Scientist: The target is a bacterial PpiC domain-containing protein: MTMKNEPDHIQVQHILIAFSGSLPGQPVKRNQEQARALAYDLLKQAQEGADFDALVRNYTDDQAPGIYGMSNLGVSPARGEYPRNQMVAAFGDTGFPLEVGQVGIADYDPRTSPYGWHIVKRLK

The starting nanobody, numbered sequentially, is: QVQLQESGGGLVQAGGSLRLSCAASGNDITNNLMGWYRQAPGKEREFVAAINWRDSTDYADSVKGRFTISRDNAKNTVYLQMNSLKPEDTAVYYCASFMIDYWGQGTQVTVSS

The two are predicted to dock like this:
């Protein structure tokens, strides 16, 4: 192998921090500036070793525990996995480069992360 | 892979009722934040109803009191009960999960006057 490749399969856990109007069915009151500030605060806490399961339960606008298995582009999904190209793009773009145990963040972007910020931890 | 299959549409007279179903396959996706959207010809897709993982619901103002979203996790299925239908409800209806970039064929609802 002459170059480092992304893994074929990963498992991530994430916190979604939405903002007012970005998620139907959630009465989120924070605006975009407040969402960004909260997301980066949670990223810092997670990188400093805070209990990620607890952060998800307390803050996520998705679901707890927020764990998703993914298969990379061109890889047949294992049972229970989502193909990377079926997920919101920011999810795979953040998750596949992470090392196991590493925490990263996907910034809000109307095209690639339309619901807000994702704090992403690679579990496997 | 995850797939969402909408069904239950059809032709109904104004004032009538329909129940739409969204069956998920591949994963237990209906535990997540799920929603119904609709699109009439020449218009943008619009939000109709959502149900979150704690069973809290939200509705577009135009359908409040007439439509009810629900789910049955044992069947991996989300429902939209549509009562007191109006011609303005005519559209293709889609279900969606907000974490998955996937839109099925939808199911056509046509409400005649």
């Amino acid at each position: 192998m002459t170059m480092k490749n992304e893994p074929d399969h990963i498992q991530v856990q994430h916190i979604l921090i939405a903002f007012s109007g970005s998620l139907p069915g959630q009465p989120v009151k924070r605006n975009q500036e407040q969402a960004r500030a909260l997301a980066y605060d949670l990223l810092k806490q997670a990188q400093e070793g805070a209990d990620f399961d607890a952060l998800v339960r307390n803050y996520t606008d998705d679901q707890a525990p927020g764990i998703y298995g993914m298969s990379n582009l061109g890889v047949s999904p294992a049972r229970g996995e989502y193909p990377r190209n079926q997920m919101v793009a920011a999810f795979g773009d953040t998750g596949f480069p992470l090392e196991v145990g590493q925490v990263g963040i996907a910034d809000y972007d109307p095209r690639t992360s339309p619901y807000g910020w994702h704090i992403v931890k690679r579990l496997k | 892979q995850v797939q969402l299959q909408e069904s239950g549409g059809g032709l109904v007279q104004a004032g009538g009722s329909l129940r739409l179903s969204c069956a998920a396959s591949g994963n237990d996706i209906t535990n997540n934040l799920m929603g119904w959207y609709r699109q009439a010809p020449g218009k943008e897709r619009e939000f109709v109803a959502a149900i979150n993982w704690r069973d809290s619901t939200d509705y577009a103002d135009s359908v409040k009191g007439r439509f009810t979203i629900s789910r049955d996790n044992a069947k991996n299925t989300v429902y939209l009960q549509m009562n007191s239908l109006k011609p303005e409800d005519t559209a293709v209806y889609y279900c969606a999960s907000f974490m998955i970039d996937y839109w099925g064929q939808g199911t056509q609802v046509t409400v005649s006057s």

Where does it sit?

Colleague: Its CDR3 lies against target residues including Tyr82, Gln86, Phe91 and Tyr115. CDR1 and CDR2 reach the target loops around Leu23 and Gln63. All structures and outcomes here are computed, with nothing measured.

Scientist: The first trial swaps leucine 33 to phenylalanine in CDR1. Is it worth keeping?

Colleague: No, predicted binding declines. Leu33 rests against target Leu23, whereas the variant cannot be placed reliably. The ring may be too bulky. The start remains the template, our running best.

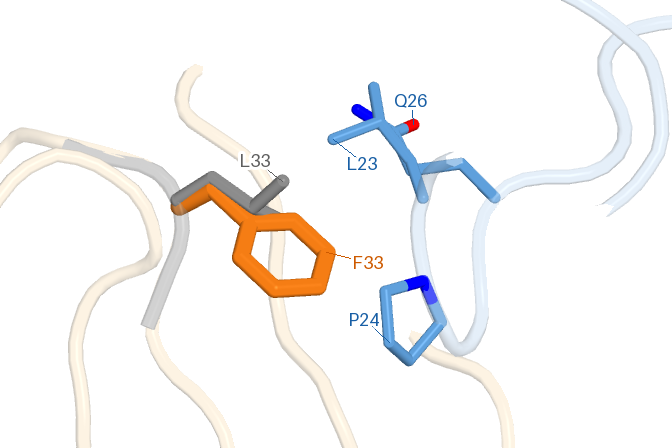
Leucine 33 to phenylalanine near target Leu23, Pro24 and Gln26, with the old side chain gray, the new orange and the target blue. The close-ups each come from a single predicted structure, whose polar contacts are dashed; the discussion ignores those that don't recur across predictions.

Scientist: Is binding better or worse with asparagine 52 to alanine in CDR2, plus tyrosine 102 to aspartate in CDR3?

Colleague: Most likely neither, so the template stays. Position 52 only grazes target Gly25 and Gln26 either way, and 102 loses a faint contact with target Gln86. Both seem peripheral here.

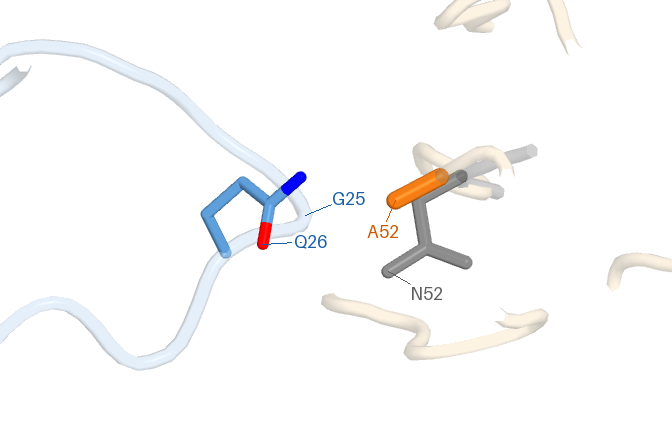
Asparagine 52 to alanine near target Gly25 and Gln26.

Scientist: Does binding rise after phenylalanine 98 to leucine and aspartate 101 to asparagine, both in CDR3?

Colleague: Yes, it is predicted to rise, and both enter the template. Leu98 keeps target Pro24 and Tyr115 but releases Leu23. Asn101 sheds a charge and retains a backbone hydrogen bond to target Gln86, while binder Met99 gains target Leu16. The loop may settle better, though neither swap can take sole credit.

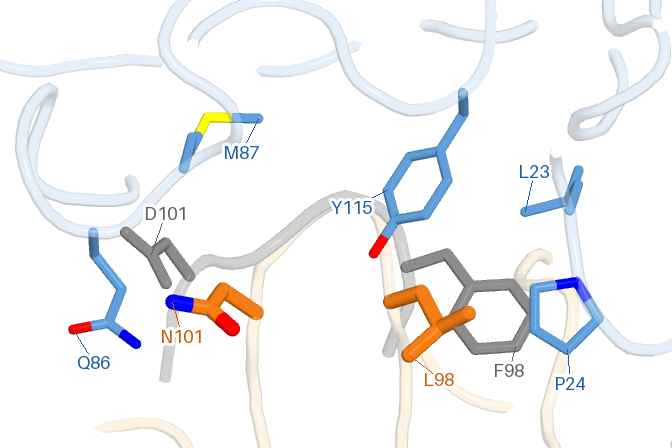
Phenylalanine 98 to leucine and aspartate 101 to asparagine, with target Leu23, Pro24, Gln86 and Tyr115.

Scientist: Verdict on asparagine 52 to valine?

Colleague: Detrimental in the prediction, so it is dropped. Valine presses against target Gln26, which asparagine only brushes, while binder Ala50 loses target Gly25. A branched side chain may nudge that loop away.

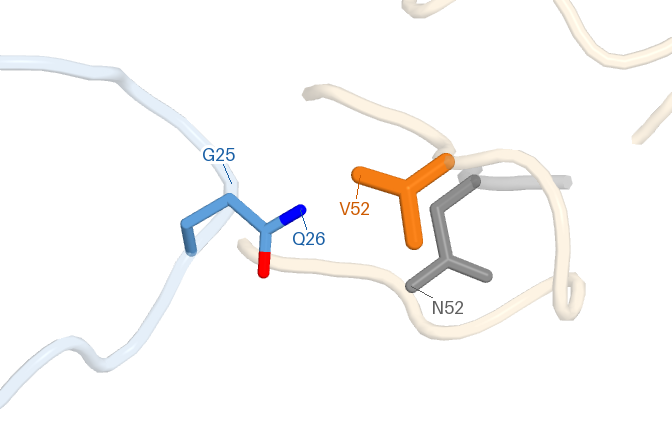
Asparagine 52 to valine beside target Gly25 and Gln26.

Scientist: Would isoleucine 100 to valine with asparagine 101 to leucine be worth adopting in CDR3?

Colleague: No, modelled binding declines. Position 100 keeps target Tyr82 but trades Tyr68 for Met87. Leu101 adds contact with target Gln86 and Met87, yet binder Met99 loses target Leu16. Either swap could be disturbing the loop.

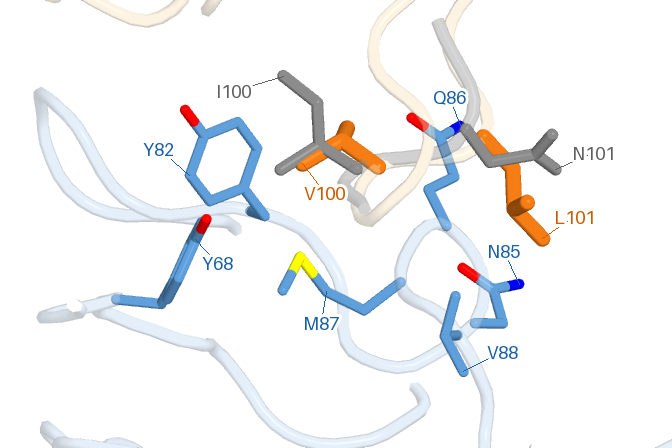
Isoleucine 100 to valine and asparagine 101 to leucine, with target Tyr68, Tyr82, Gln86 and Met87.

Scientist: Better or worse with leucine 98 to isoleucine?

Colleague: Most likely neither, and leucine stays. Isoleucine covers the same target rings, Pro24 and Tyr115, and adds a backbone hydrogen bond to Tyr115. An equally large hydrophobic group apparently serves about as well.

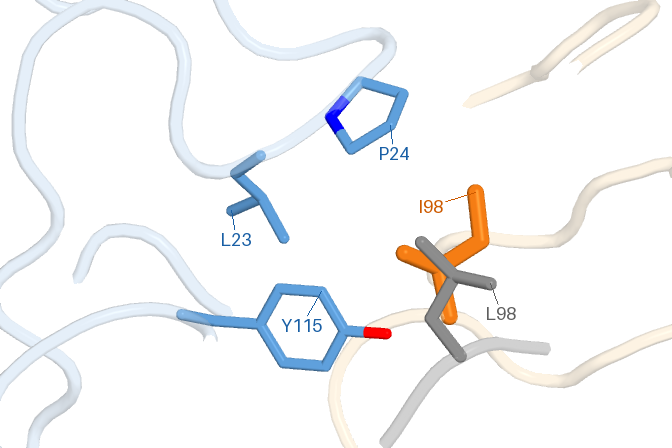
Leucine 98 to isoleucine near target Pro24 and Tyr115.

Scientist: Does binding rise after leucine 33 to serine?

Colleague: No, it falls in the model, so we keep leucine. Serine gives up target Leu23 for hydrogen bonds to Gln26 and the Asp62 backbone. Such bonds compete with water and may not repay the lost hydrophobic contact. Taken with phenylalanine, this suggests a medium nonpolar side chain fits best.

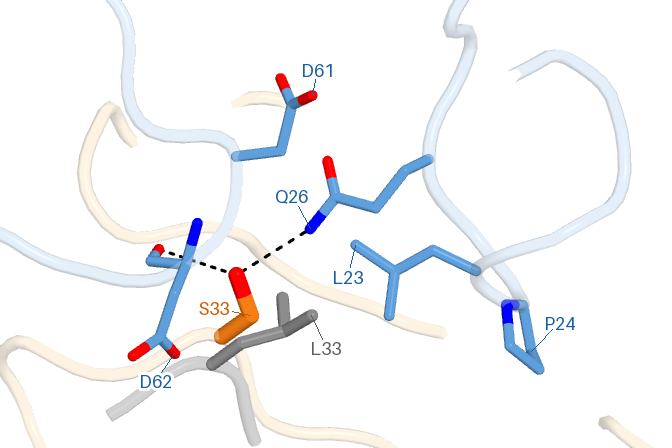
Leucine 33 to serine, with target Leu23, Gln26 and Asp62.

Scientist: Verdict on asparagine 31 to leucine in CDR1, with leucine 98 to valine?

Colleague: Strongly detrimental, by prediction, and neither is kept. Position 31 still only skims target Gln63, and Val98 still meets target Pro24 and Tyr115. The contacts don't explain so large a drop.

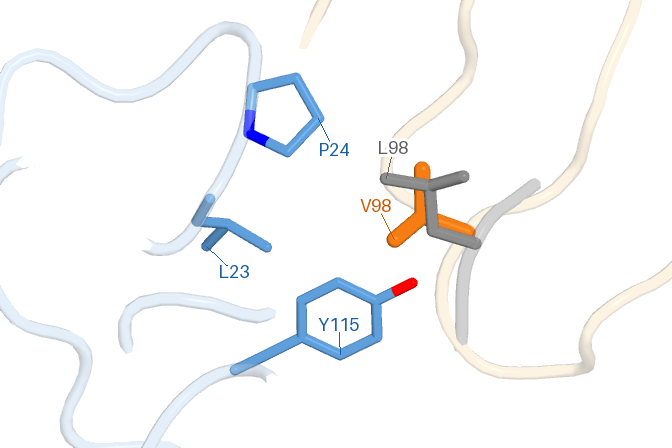
Leucine 98 to valine near target Pro24 and Tyr115.

Scientist: Would leucine 98 to glycine be worth keeping?

Colleague: No, computed binding declines. Without a side chain, position 98 loses target Pro24 and hardly reaches Tyr115, and binder Met99 loses target Leu16. Glycine probably leaves a gap and loosens CDR3.

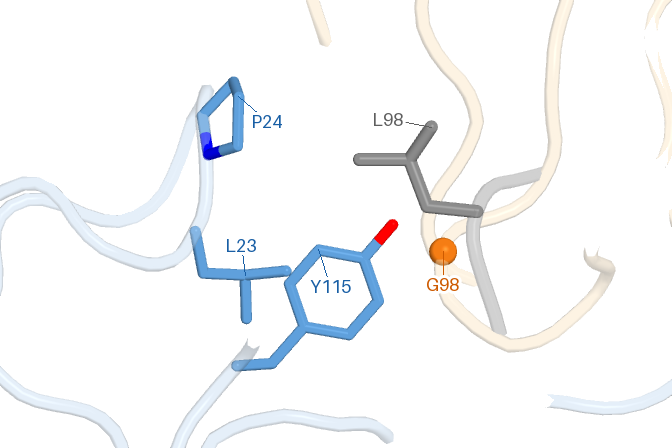
Leucine 98 to glycine, with target Leu23, Pro24 and Tyr115.

Scientist: Better or worse with aspartate 58 to asparagine in CDR2?

Colleague: Better, most likely, and it joins the template. Both lie against target Gly25 and Pro27, but asparagine adds a hydrogen bond to the Gly25 backbone. Its amide can donate to a carbonyl and is cheaper to bury than a charge, which may explain the gain.

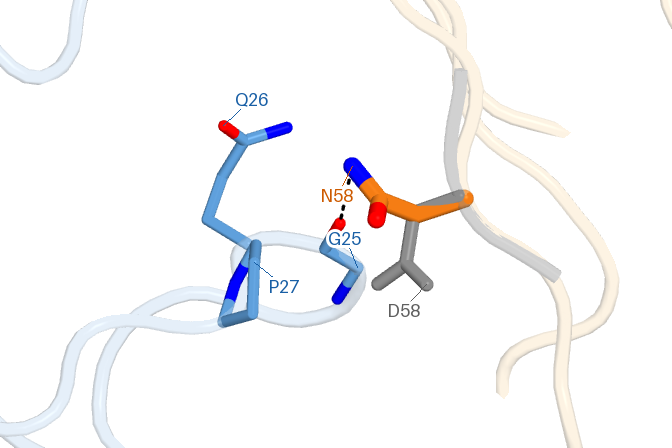
Aspartate 58 to asparagine beside target Gly25 and Pro27.

Scientist: Does binding rise after asparagine 32 to leucine in CDR1?

Colleague: Yes, predicted binding rises, so Leu32 is carried forward. The template's asparagine scarcely reaches target Gln63, whereas leucine nestles against both Gln63 and Tyr68. It plausibly covers an aromatic surface that suits a nonpolar partner.

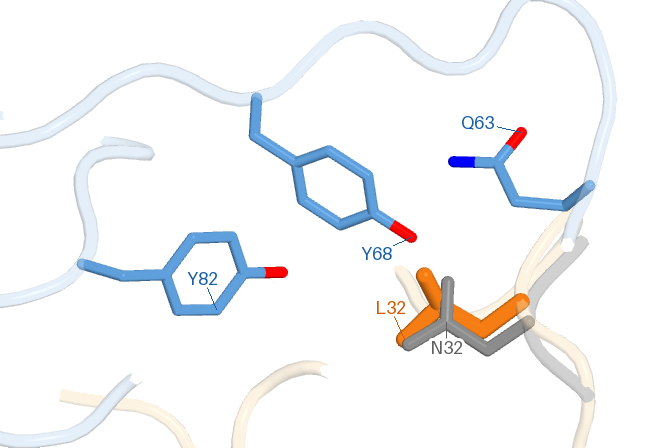
Asparagine 32 to leucine, with target Gln63 and Tyr68.

Scientist: Verdict on leucine 98 to methionine?

Colleague: Neutral in the model, leaving the template unchanged. Methionine keeps target Pro24 and Tyr115 and reaches Leu23, but binder Ile100 loses target Tyr68. Gains and losses may cancel.

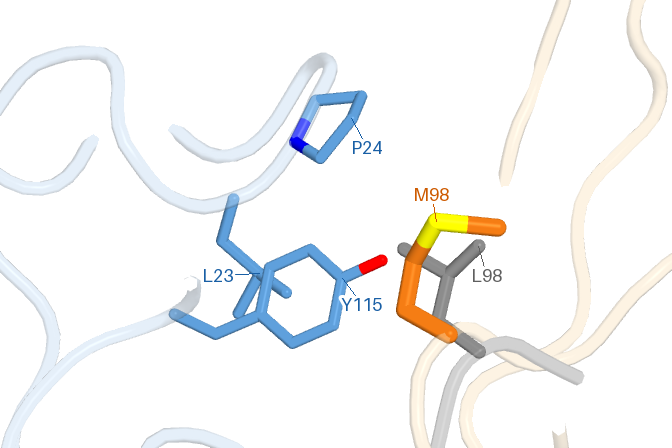
Leucine 98 to methionine among target Leu23, Pro24 and Tyr115.

Scientist: Would asparagine 101 to phenylalanine be worth adopting?

Colleague: No, predicted binding declines sharply. A backbone bond to target Gln86 persists, and the ring adds contact with Gln86, Met87 and Val88. But binder Met99 loses target Leu16, as it does in the variant carrying Leu101. Hydrophobic bulk here may lever Met99 out of place.

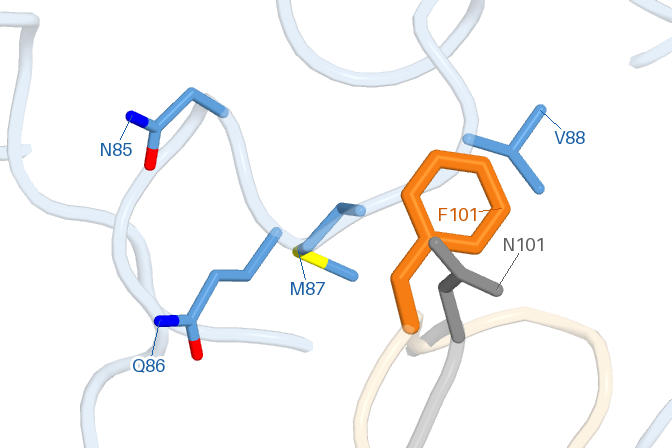
Asparagine 101 to phenylalanine beside target Gln86, Met87 and Val88.

Scientist: Better or worse with asparagine 31 to glutamine, plus tryptophan 53 to leucine in CDR2?

Colleague: Much worse, most likely, so both are dropped. Trp53 spreads across target Arg57, Gln63 and Ala64, while leucine makes only glancing contacts. Gln31 gains a backbone hydrogen bond to target Gln63, but binder Leu32 loses its hold there. Losing the broad ring is a plausible cause, though it isn't isolated.

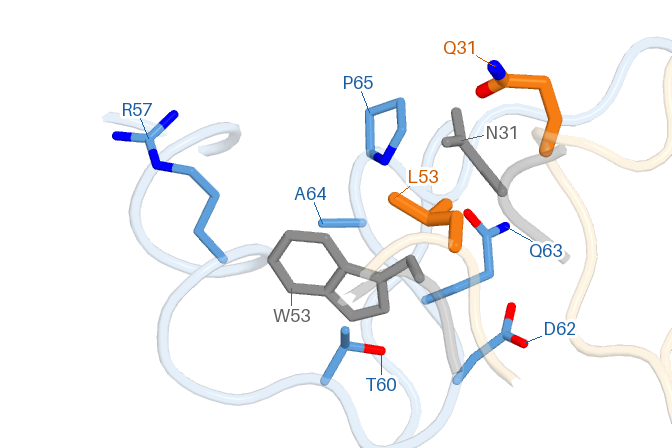
Tryptophan 53 to leucine and asparagine 31 to glutamine, with target Arg57, Gln63 and Ala64.

Scientist: Does binding rise after asparagine 31 to tyrosine with leucine 98 to isoleucine?

Colleague: No, it is expected to fall, and the template stands. Ile98 adds target Leu23 to its contacts. Tyr31, like asparagine, only brushes the target, while binder Leu32 loses target Gln63. Ile98 alone is neutral on an earlier template, so suspicion falls on the tyrosine.

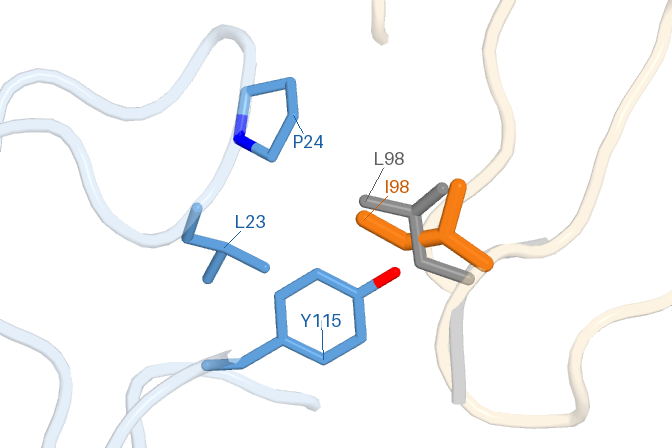
Leucine 98 to isoleucine, with target Leu23, Pro24 and Tyr115.

Scientist: Verdict on asparagine 31 to lysine with leucine 32 to threonine?

Colleague: Detrimental, as predicted binding goes, so neither stays. Lys31 hardly engages the target, and the shorter Thr32 keeps target Gln63 but loses Tyr68. That fits the apparent value of Leu32, although lysine may share the blame.

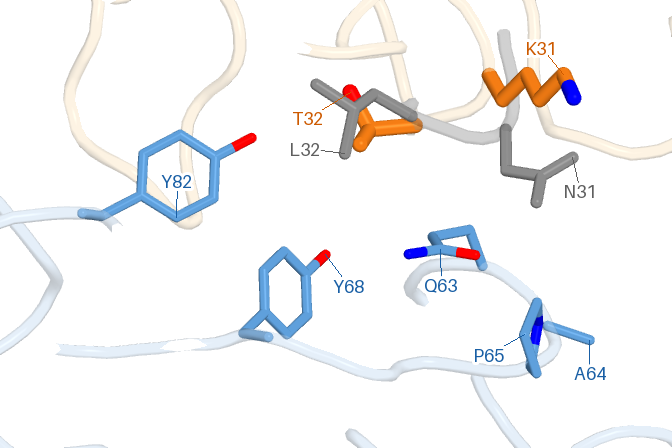
Leucine 32 to threonine and asparagine 31 to lysine near target Gln63 and Tyr68.

Scientist: Which design comes out best overall?

Colleague: The one carrying Leu32, Asn58, Leu98 and Asn101. It is predicted to bind far better than the start, with a confidently modelled interface: QVQLQESGGGLVQAGGSLRLSCAASGNDITNLLMGWYRQAPGKEREFVAAINWRDSTNYADSVKGRFTISRDNAKNTVYLQMNSLKPEDTAVYYCASLMINYWGQGTQVTVSS

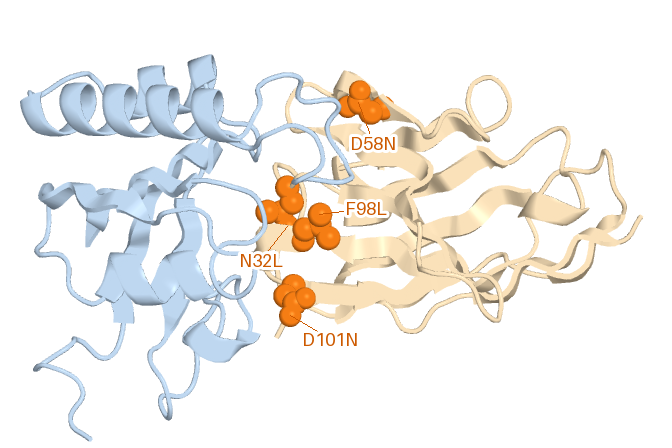
The final complex, target pale blue and binder pale orange, with side chains that differ from the start as orange spheres.

Scientist: So what does this target want from a binder?

Colleague: The predictions favor a hydrophobic CDR3 core. Binder Met99, never varied, reaches target Leu16, Phe91 and Tyr115 and pairs its backbone with Val88. Ile100 meets target Tyr68, Tyr82 and Met87. Position 98 needs to cover target Pro24 and Tyr115, with leucine, isoleucine or methionine about equal.

Around that core, they favor binder Leu32 on target Tyr68, Leu33 on target Leu23, and the broad Trp53 over target Arg57, Gln63 and Ala64. Neutral asparagine suits binder positions 58 and 101, although the Asn58 hydrogen bond doesn't persist in the final model.

They discourage large hydrophobic residues at binder position 101, glycine at 98, valine at 52, and phenylalanine or serine at 33. Asn31 is safest left alone, since every variant replacing it fares worse, though always alongside another swap. Extra contacts at a swapped position are no guarantee of better predicted binding, especially when neighboring residues lose theirs.